The starting design is a 126-residue nanobody that rests two of its loops, CDR1 and CDR3, against a mostly helical surface of the bacterial regulatory protein RecX.

Target: MKDKFKNPIPELVPDEVYIRLKEQNIIDEKAVRDYLIRKKFRELRSQKISAGDAIDYIREEYPYLQFDTIRKIVYQINKSNFS

Starting design: QVQLVESGGGLVQAGDSLRLSCAASGRLLYVHDVGWFRQALGKEREFVAVITSGDDSTYYTDSVKGRFTISRDNAKNTVYLQMNSLKPEDTAVYYCARYGLFAIYPYYSPEGYGYWGQGTQVTVSS

Modelled complex:
Amino acid sequence: MKDKFKNPIPELVPDEVYIRLKEQNIIDEKAVRDYLIRKKFRELRSQKISAGDAIDYIREEYPYLQFDTIRKIVYQINKSNFS
Amino acid sequence: QVQLVESGGGLVQAGDSLRLSCAASGRLLYVHDVGWFRQALGKEREFVAVITSGDDSTYYTDSVKGRFTISRDNAKNTVYLQMNSLKPEDTAVYYCARYGLFAIYPYYSPEGYGYWGQGTQVTVSS
Repeated sequence: MKDKFKNPIPELVPDEVYIRLKEQNIIDEKAVRDYLIRKKFRELRSQKISAGDAIDYIREEYPYLQFDTIRKIVYQINKSNFS
Repeated sequence: QVQLVESGGGLVQAGDSLRLSCAASGRLLYVHDVGWFRQALGKEREFVAVITSGDDSTYYTDSVKGRFTISRDNAKNTVYLQMNSLKPEDTAVYYCARYGLFAIYPYYSPEGYGYWGQGTQVTVSS
């Protein structure tokens, strides 16, 4: 079974809510991905993994993302205050 | 590319012990949860044990509790499965597997593991 129907953010929304939002195609998948990347980065940093190494470990799971792209995601560079 | 290599299998008698090793080529294992699975001839691959990356918590399937111990040696980048009091029903190919950093499956589910070794045979004669 593929994990795209599992709730990747149970700390934010209940499982049944996530599934309903997913079925209606109103989940911003890029935003969910970026949230998970930031969360994992913080977890790796708390294990005293260097920032560069943490980004490289994340790239093993997202090989189509460049190092600098992940760096911008985890430091939230380029986010507008008022979009 | 991540490659996992198991070693330490062999033919032993019931009651004997073996220690299996799992080493990663080119990648460090201590940042990942690492599990052992086994597959007996004609059966599905089944969960044996897992060690978590953060706090080295360990979990075992019921049939091996008290007999098997999973451990990690960060200096050698290696995860071990110490198998004591082996029984003929422990006969199987044993695989180590690396849990995905973003996986949301239970540890006993193979679907959560993105990288697998080729396996090492353990045969326990009565």

Residues are numbered sequentially along each chain, with no antibody scheme. In CDR1, Y30 and V31 lie against target I49, and V31 also reaches L44 and Y57. Binder R27 and R98 form salt bridges with target E60, and R98 with E61 too. In CDR3, L101 meets target K40, Y57 and E61, F102 nestles among L36, I37, K40, I58, E61 and Y62, and I104 touches K6 and P8.

Every structure and binding effect here is a computed estimate, and none has been measured.

Does the R98D/Y105K mutant sacrifice binding strength?

Prediction: Yes, strength is sacrificed, and no reliable pose emerges. R98D puts a negative charge where arginine paired with target E60 and E61, while Y105K puts a positive one where tyrosine grazed target D3 and K6. Either could cause repulsion.

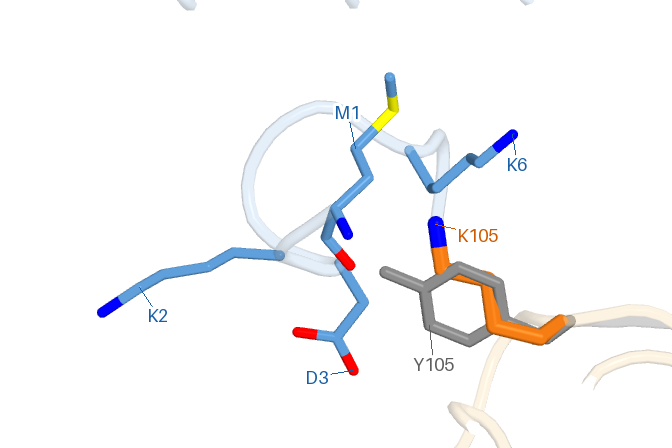
Y105K near target D3 and K6, overlaid on the earlier pose, with the old side chain gray, the new one orange and target residues blue. In every panel, a dashed line is a polar contact in that particular model; some don't hold up in repeat predictions, and the text doesn't count them.

G100Y with I104L: good idea or bad idea for binding?

Prediction: Good idea, affinity rises. In CDR3, Y100 lies against target E61, which glycine hardly reached, and L104 keeps the contacts with K6 and P8. Binder L28 and F102 gain backbone hydrogen bonds to Y57 and E61 respectively, though R98 loses its bridge to E61. The added packing may help, but the two edits share the credit. This becomes the working design.

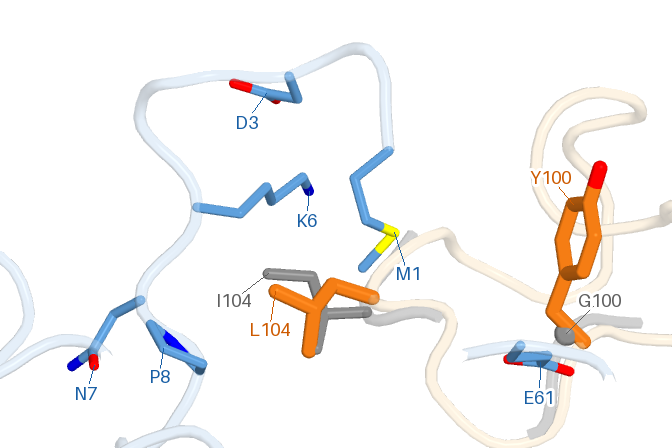
G100Y and I104L with target K6, P8 and E61.

Is G54E a neutral change as far as binding goes?

Prediction: No, it's detrimental. This CDR2 glycine only brushes target Q47. Glutamate brings a negative charge close to target E43, so repulsion is the likely cost.

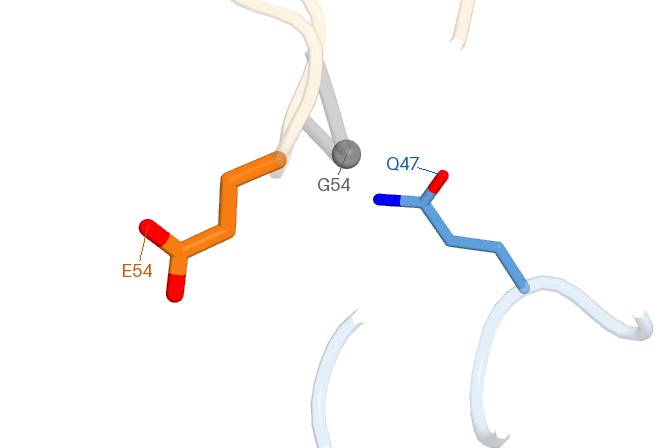
G54E beside target Q47, with the old binder overlaid on the new pose.

True or false: Y100D with F102Y strengthens binding.

Prediction: False; binding gets much weaker, and the pose becomes uncertain. Y100D replaces a ring resting on target E61 with a like charge. F102Y adds a hydroxyl in the largely greasy pocket lined by L36, I37, I58 and Y62. Both are plausible culprits.

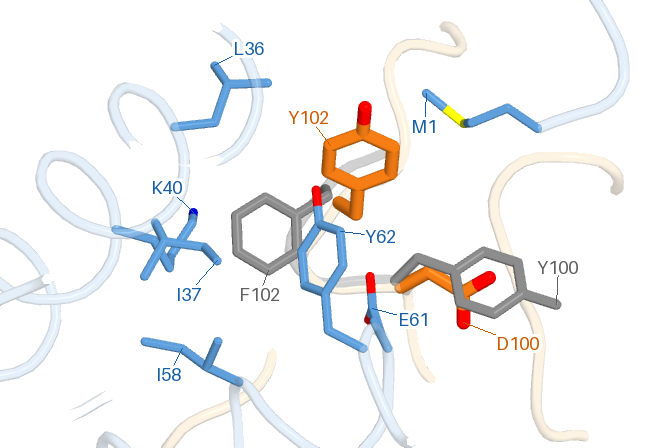
Y100D and F102Y, overlaid on the earlier pose, with target L36, I37, I58, E61 and Y62.

Is binding diminished in the L101N mutant?

Prediction: Yes, greatly, with no dependable pose. L101 packs against target K40, Y57 and E61, and its backbone hydrogen-bonds to K40 and E61. Small, polar asparagine probably cannot replace that nonpolar surface.

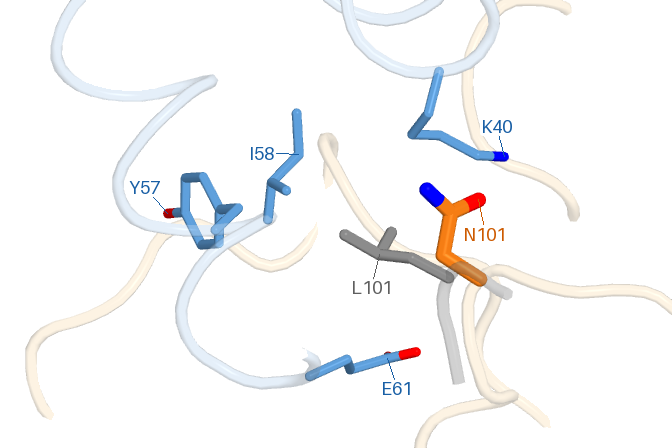
L101N, overlaid on the earlier pose, among target K40, Y57 and E61.

How does L101I with Y105G alter the interaction?

Prediction: It is sharply diminished, and the binder cannot be placed with confidence. Isoleucine is just as greasy as leucine but branches nearer the backbone, which may fit poorly between target K40 and Y57. Y105 only skims target D3, yet glycine could loosen CDR3, so the blame is unresolved.

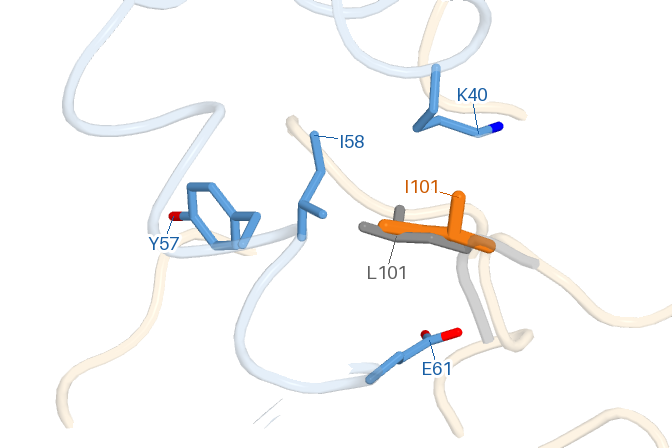
L101I, overlaid on the earlier pose, with target K40, Y57, I58 and E61.

Does H32Y with Y105D sacrifice binding strength?

Prediction: No, strength improves. In CDR1, H32 made only glancing contact, whereas Y32 packs against target Y57 and hydrogen-bonds to E60. D105 trades a faint touch on target D3 for a salt bridge with K6. Both new side chains complement their neighbours, and either may drive the gain. The working design takes both.

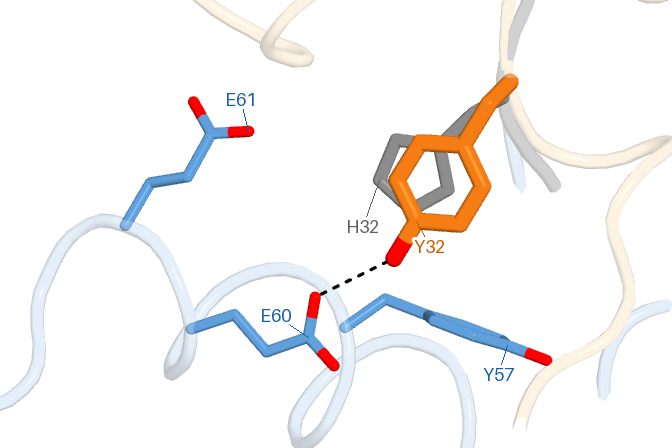
H32Y beside target Y57, E60 and E61.

L101Y with D105L: good idea or bad idea for binding?

Prediction: Bad idea; binding drops steeply. Y101 still meets target K40 and keeps a backbone hydrogen bond to E61, but stops packing against Y57 and E61. L105 gives up the bridge to K6. The pose shifts: binder R27 and L28 lose their hold on Y57 and L104 leaves K6, although R98 regains E61. An oversized ring and a missing charge may both contribute.

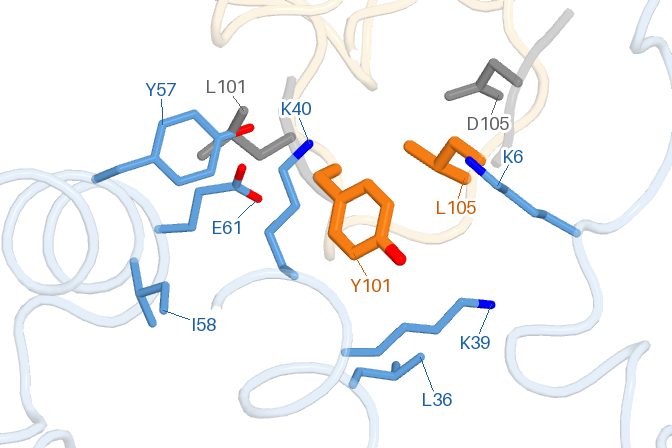
L101Y and D105L with target K6, K40, Y57 and E61.

Is Y30W with V31I a neutral change for binding?

Prediction: No, it's highly detrimental. W30 keeps target I49 and adds Q47, while I31 keeps Y57 and exchanges I49 for L44. However, binder L28 and Y32 both lose their contacts with Y57. The extra bulk may nudge CDR1 out of place.

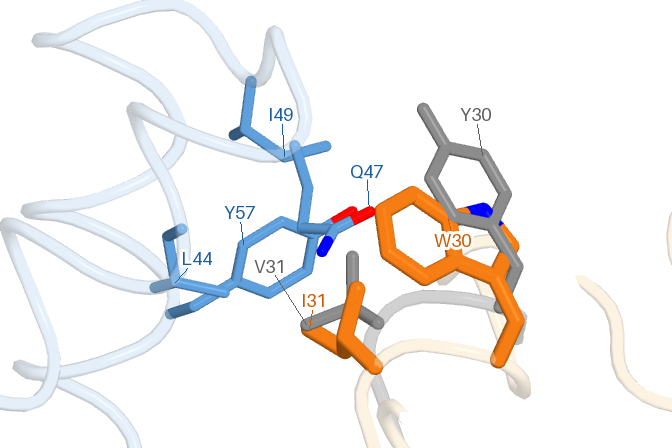
Y30W and V31I with target L44, Q47, I49 and Y57.

True or false: R98S with L101I strengthens binding.

Prediction: False; binding gets far weaker, with no trustworthy pose. Serine cannot reproduce the salt bridge from R98 to target E60, and isoleucine again reshapes the side chain facing K40 and Y57. Neither edit is tested alone.

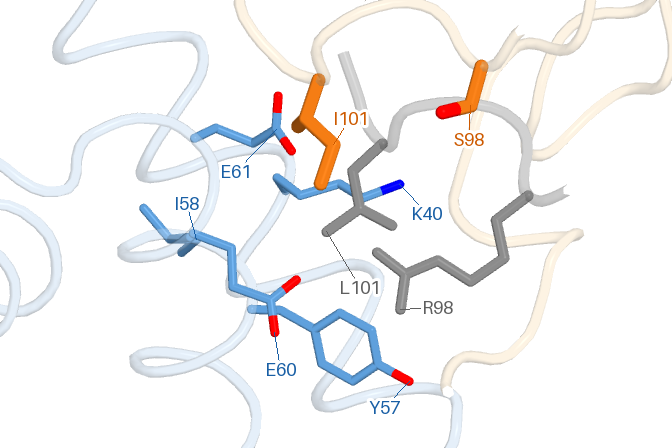
R98S and L101I with target K40, Y57, E60 and E61.

Is binding diminished in the L104T mutant?

Prediction: Yes, diminished. Leucine covers target K6 and P8, but threonine reaches only K6. The proline ring seems to need a larger, nonpolar partner.

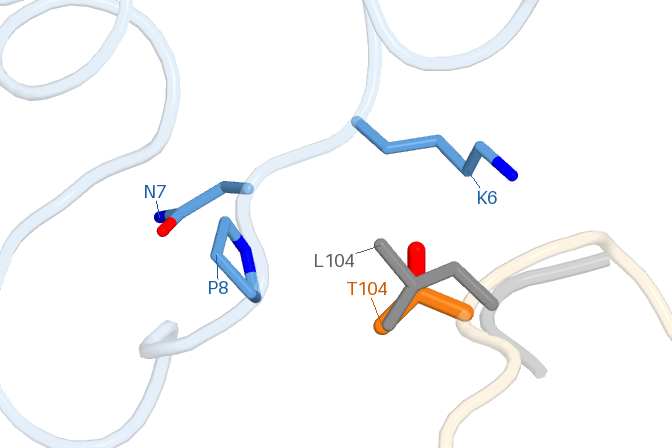
L104T beside target K6, N7 and P8.

How does Y99R alter the interaction?

Prediction: It is greatly enhanced. Neither side chain at this CDR3 position makes lasting contact with RecX, so direct contacts don't explain the gain. Elsewhere, binder S53 hydrogen-bonds to target Q47, Y115 settles against E60, and R27 swaps its packing on E60 for a hydrogen bond to the D56 backbone. The effect may come through loop shape. Y99R joins the working design.

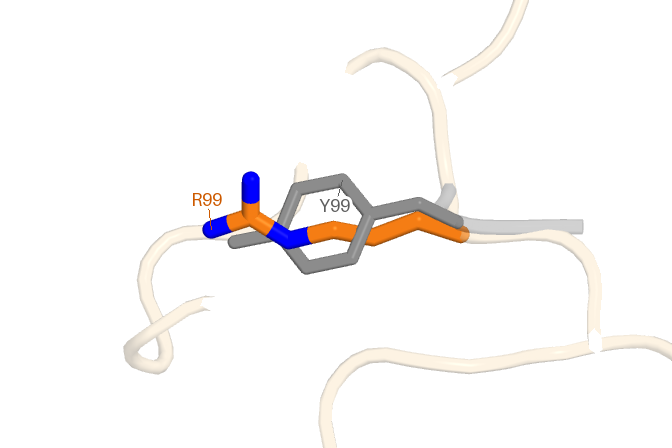
Y99R, with no target residue close enough to draw.

Does E111A sacrifice binding strength?

Prediction: No, strength is preserved. Neither glutamate nor alanine at this CDR3 position steadily touches the target, so there appears little to lose. The working design keeps E111.

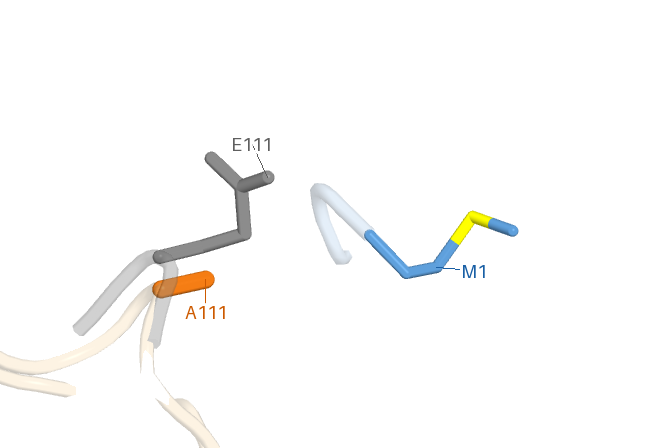
E111A with target M1.

L28I with Y115F: good idea or bad idea for binding?

Prediction: Neither, really. Binding holds steady. Position 28 hydrogen-bonds to target Y57 through its backbone, which isoleucine does too, and F115 rests on E60 without needing a hydroxyl. Binder Y32 loses its packing on Y57 at no evident net cost. Neither edit is kept.

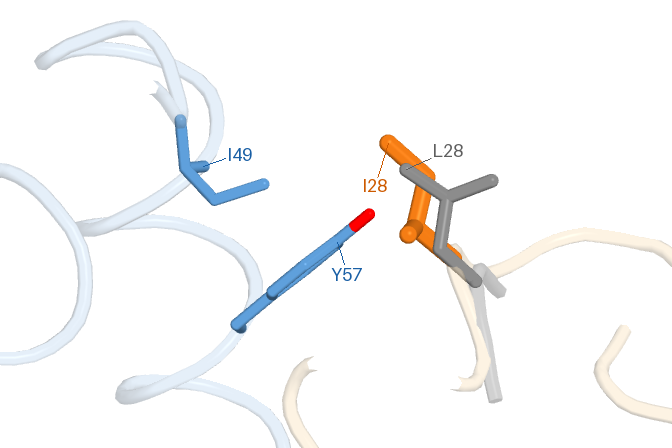
L28I near target I49 and Y57.

Is P110E a neutral change as far as binding goes?

Prediction: Yes, neutral. This CDR3 position has no stable target contact before or after. Binder Y30 gains a hydrogen bond to the Q47 backbone while R27 loses its bond to D56, perhaps an even trade. The proline stays.

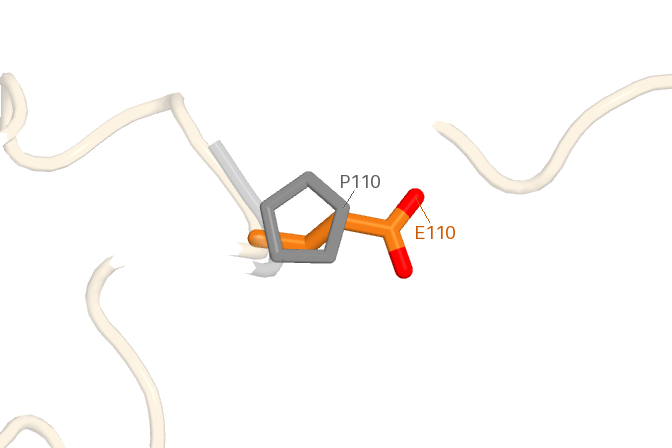
P110E, with no target residue within drawing range.

True or false: S53T strengthens binding.

Prediction: False; binding is essentially unchanged. Threonine's hydroxyl preserves the CDR2 hydrogen bond to target Q47, and R27 again lets go of D56 with little apparent effect. The serine stays.

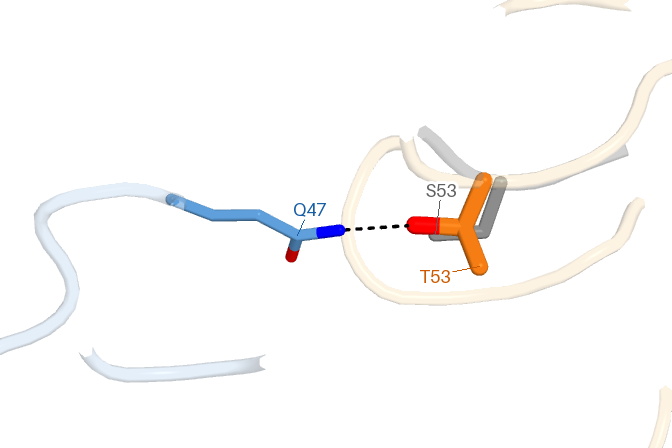
S53T beside target Q47.

The best design overall is the Y99R mutant, which carries H32Y, Y99R, G100Y, I104L and Y105D. It has a confidently modelled interface and is predicted to bind far better than the start.

Final design: QVQLVESGGGLVQAGDSLRLSCAASGRLLYVYDVGWFRQALGKEREFVAVITSGDDSTYYTDSVKGRFTISRDNAKNTVYLQMNSLKPEDTAVYYCARRYLFALDPYYSPEGYGYWGQGTQVTVSS

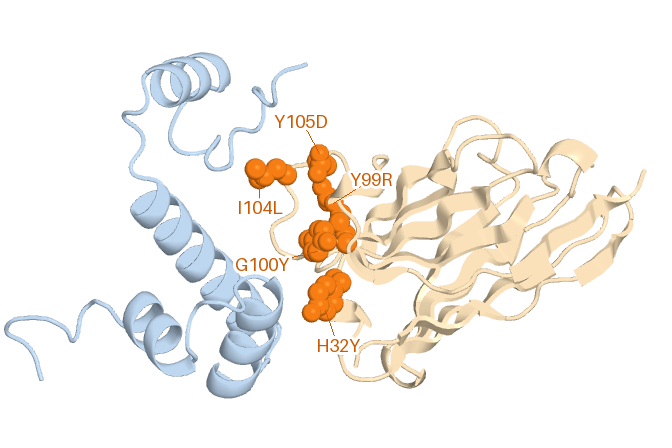
The final complex, with the target pale blue, the binder pale orange and side chains that differ from the start as orange spheres.

So what does RecX want? The predictions favor a nonpolar CDR3 core: leucine at binder position 101 against target K40 and Y57, phenylalanine at 102 in the pocket around L36, I37, I58 and Y62, and a leucine-sized side chain at 104 over P8. Around that core, they favor complementary charges, with binder R27 and R98 facing target E60 and D105 facing K6. Tyrosines at 32 and 100 suit the Y57, E60 and E61 patch, though each arrived with a second edit. A small hydroxyl side chain at 53 serves target Q47, and arginine at 99 is strongly favored without a steady contact of its own.

The predictions argue against an acid at binder position 54, small polar residues at 101 or 104, and enlarging 30 and 31 together. Every mutant that replaces R98, L101 or F102 fares worse, although only L101 is changed on its own. Positions 28, 110, 111 and 115 tolerate the edits tried and look like the places with room to vary.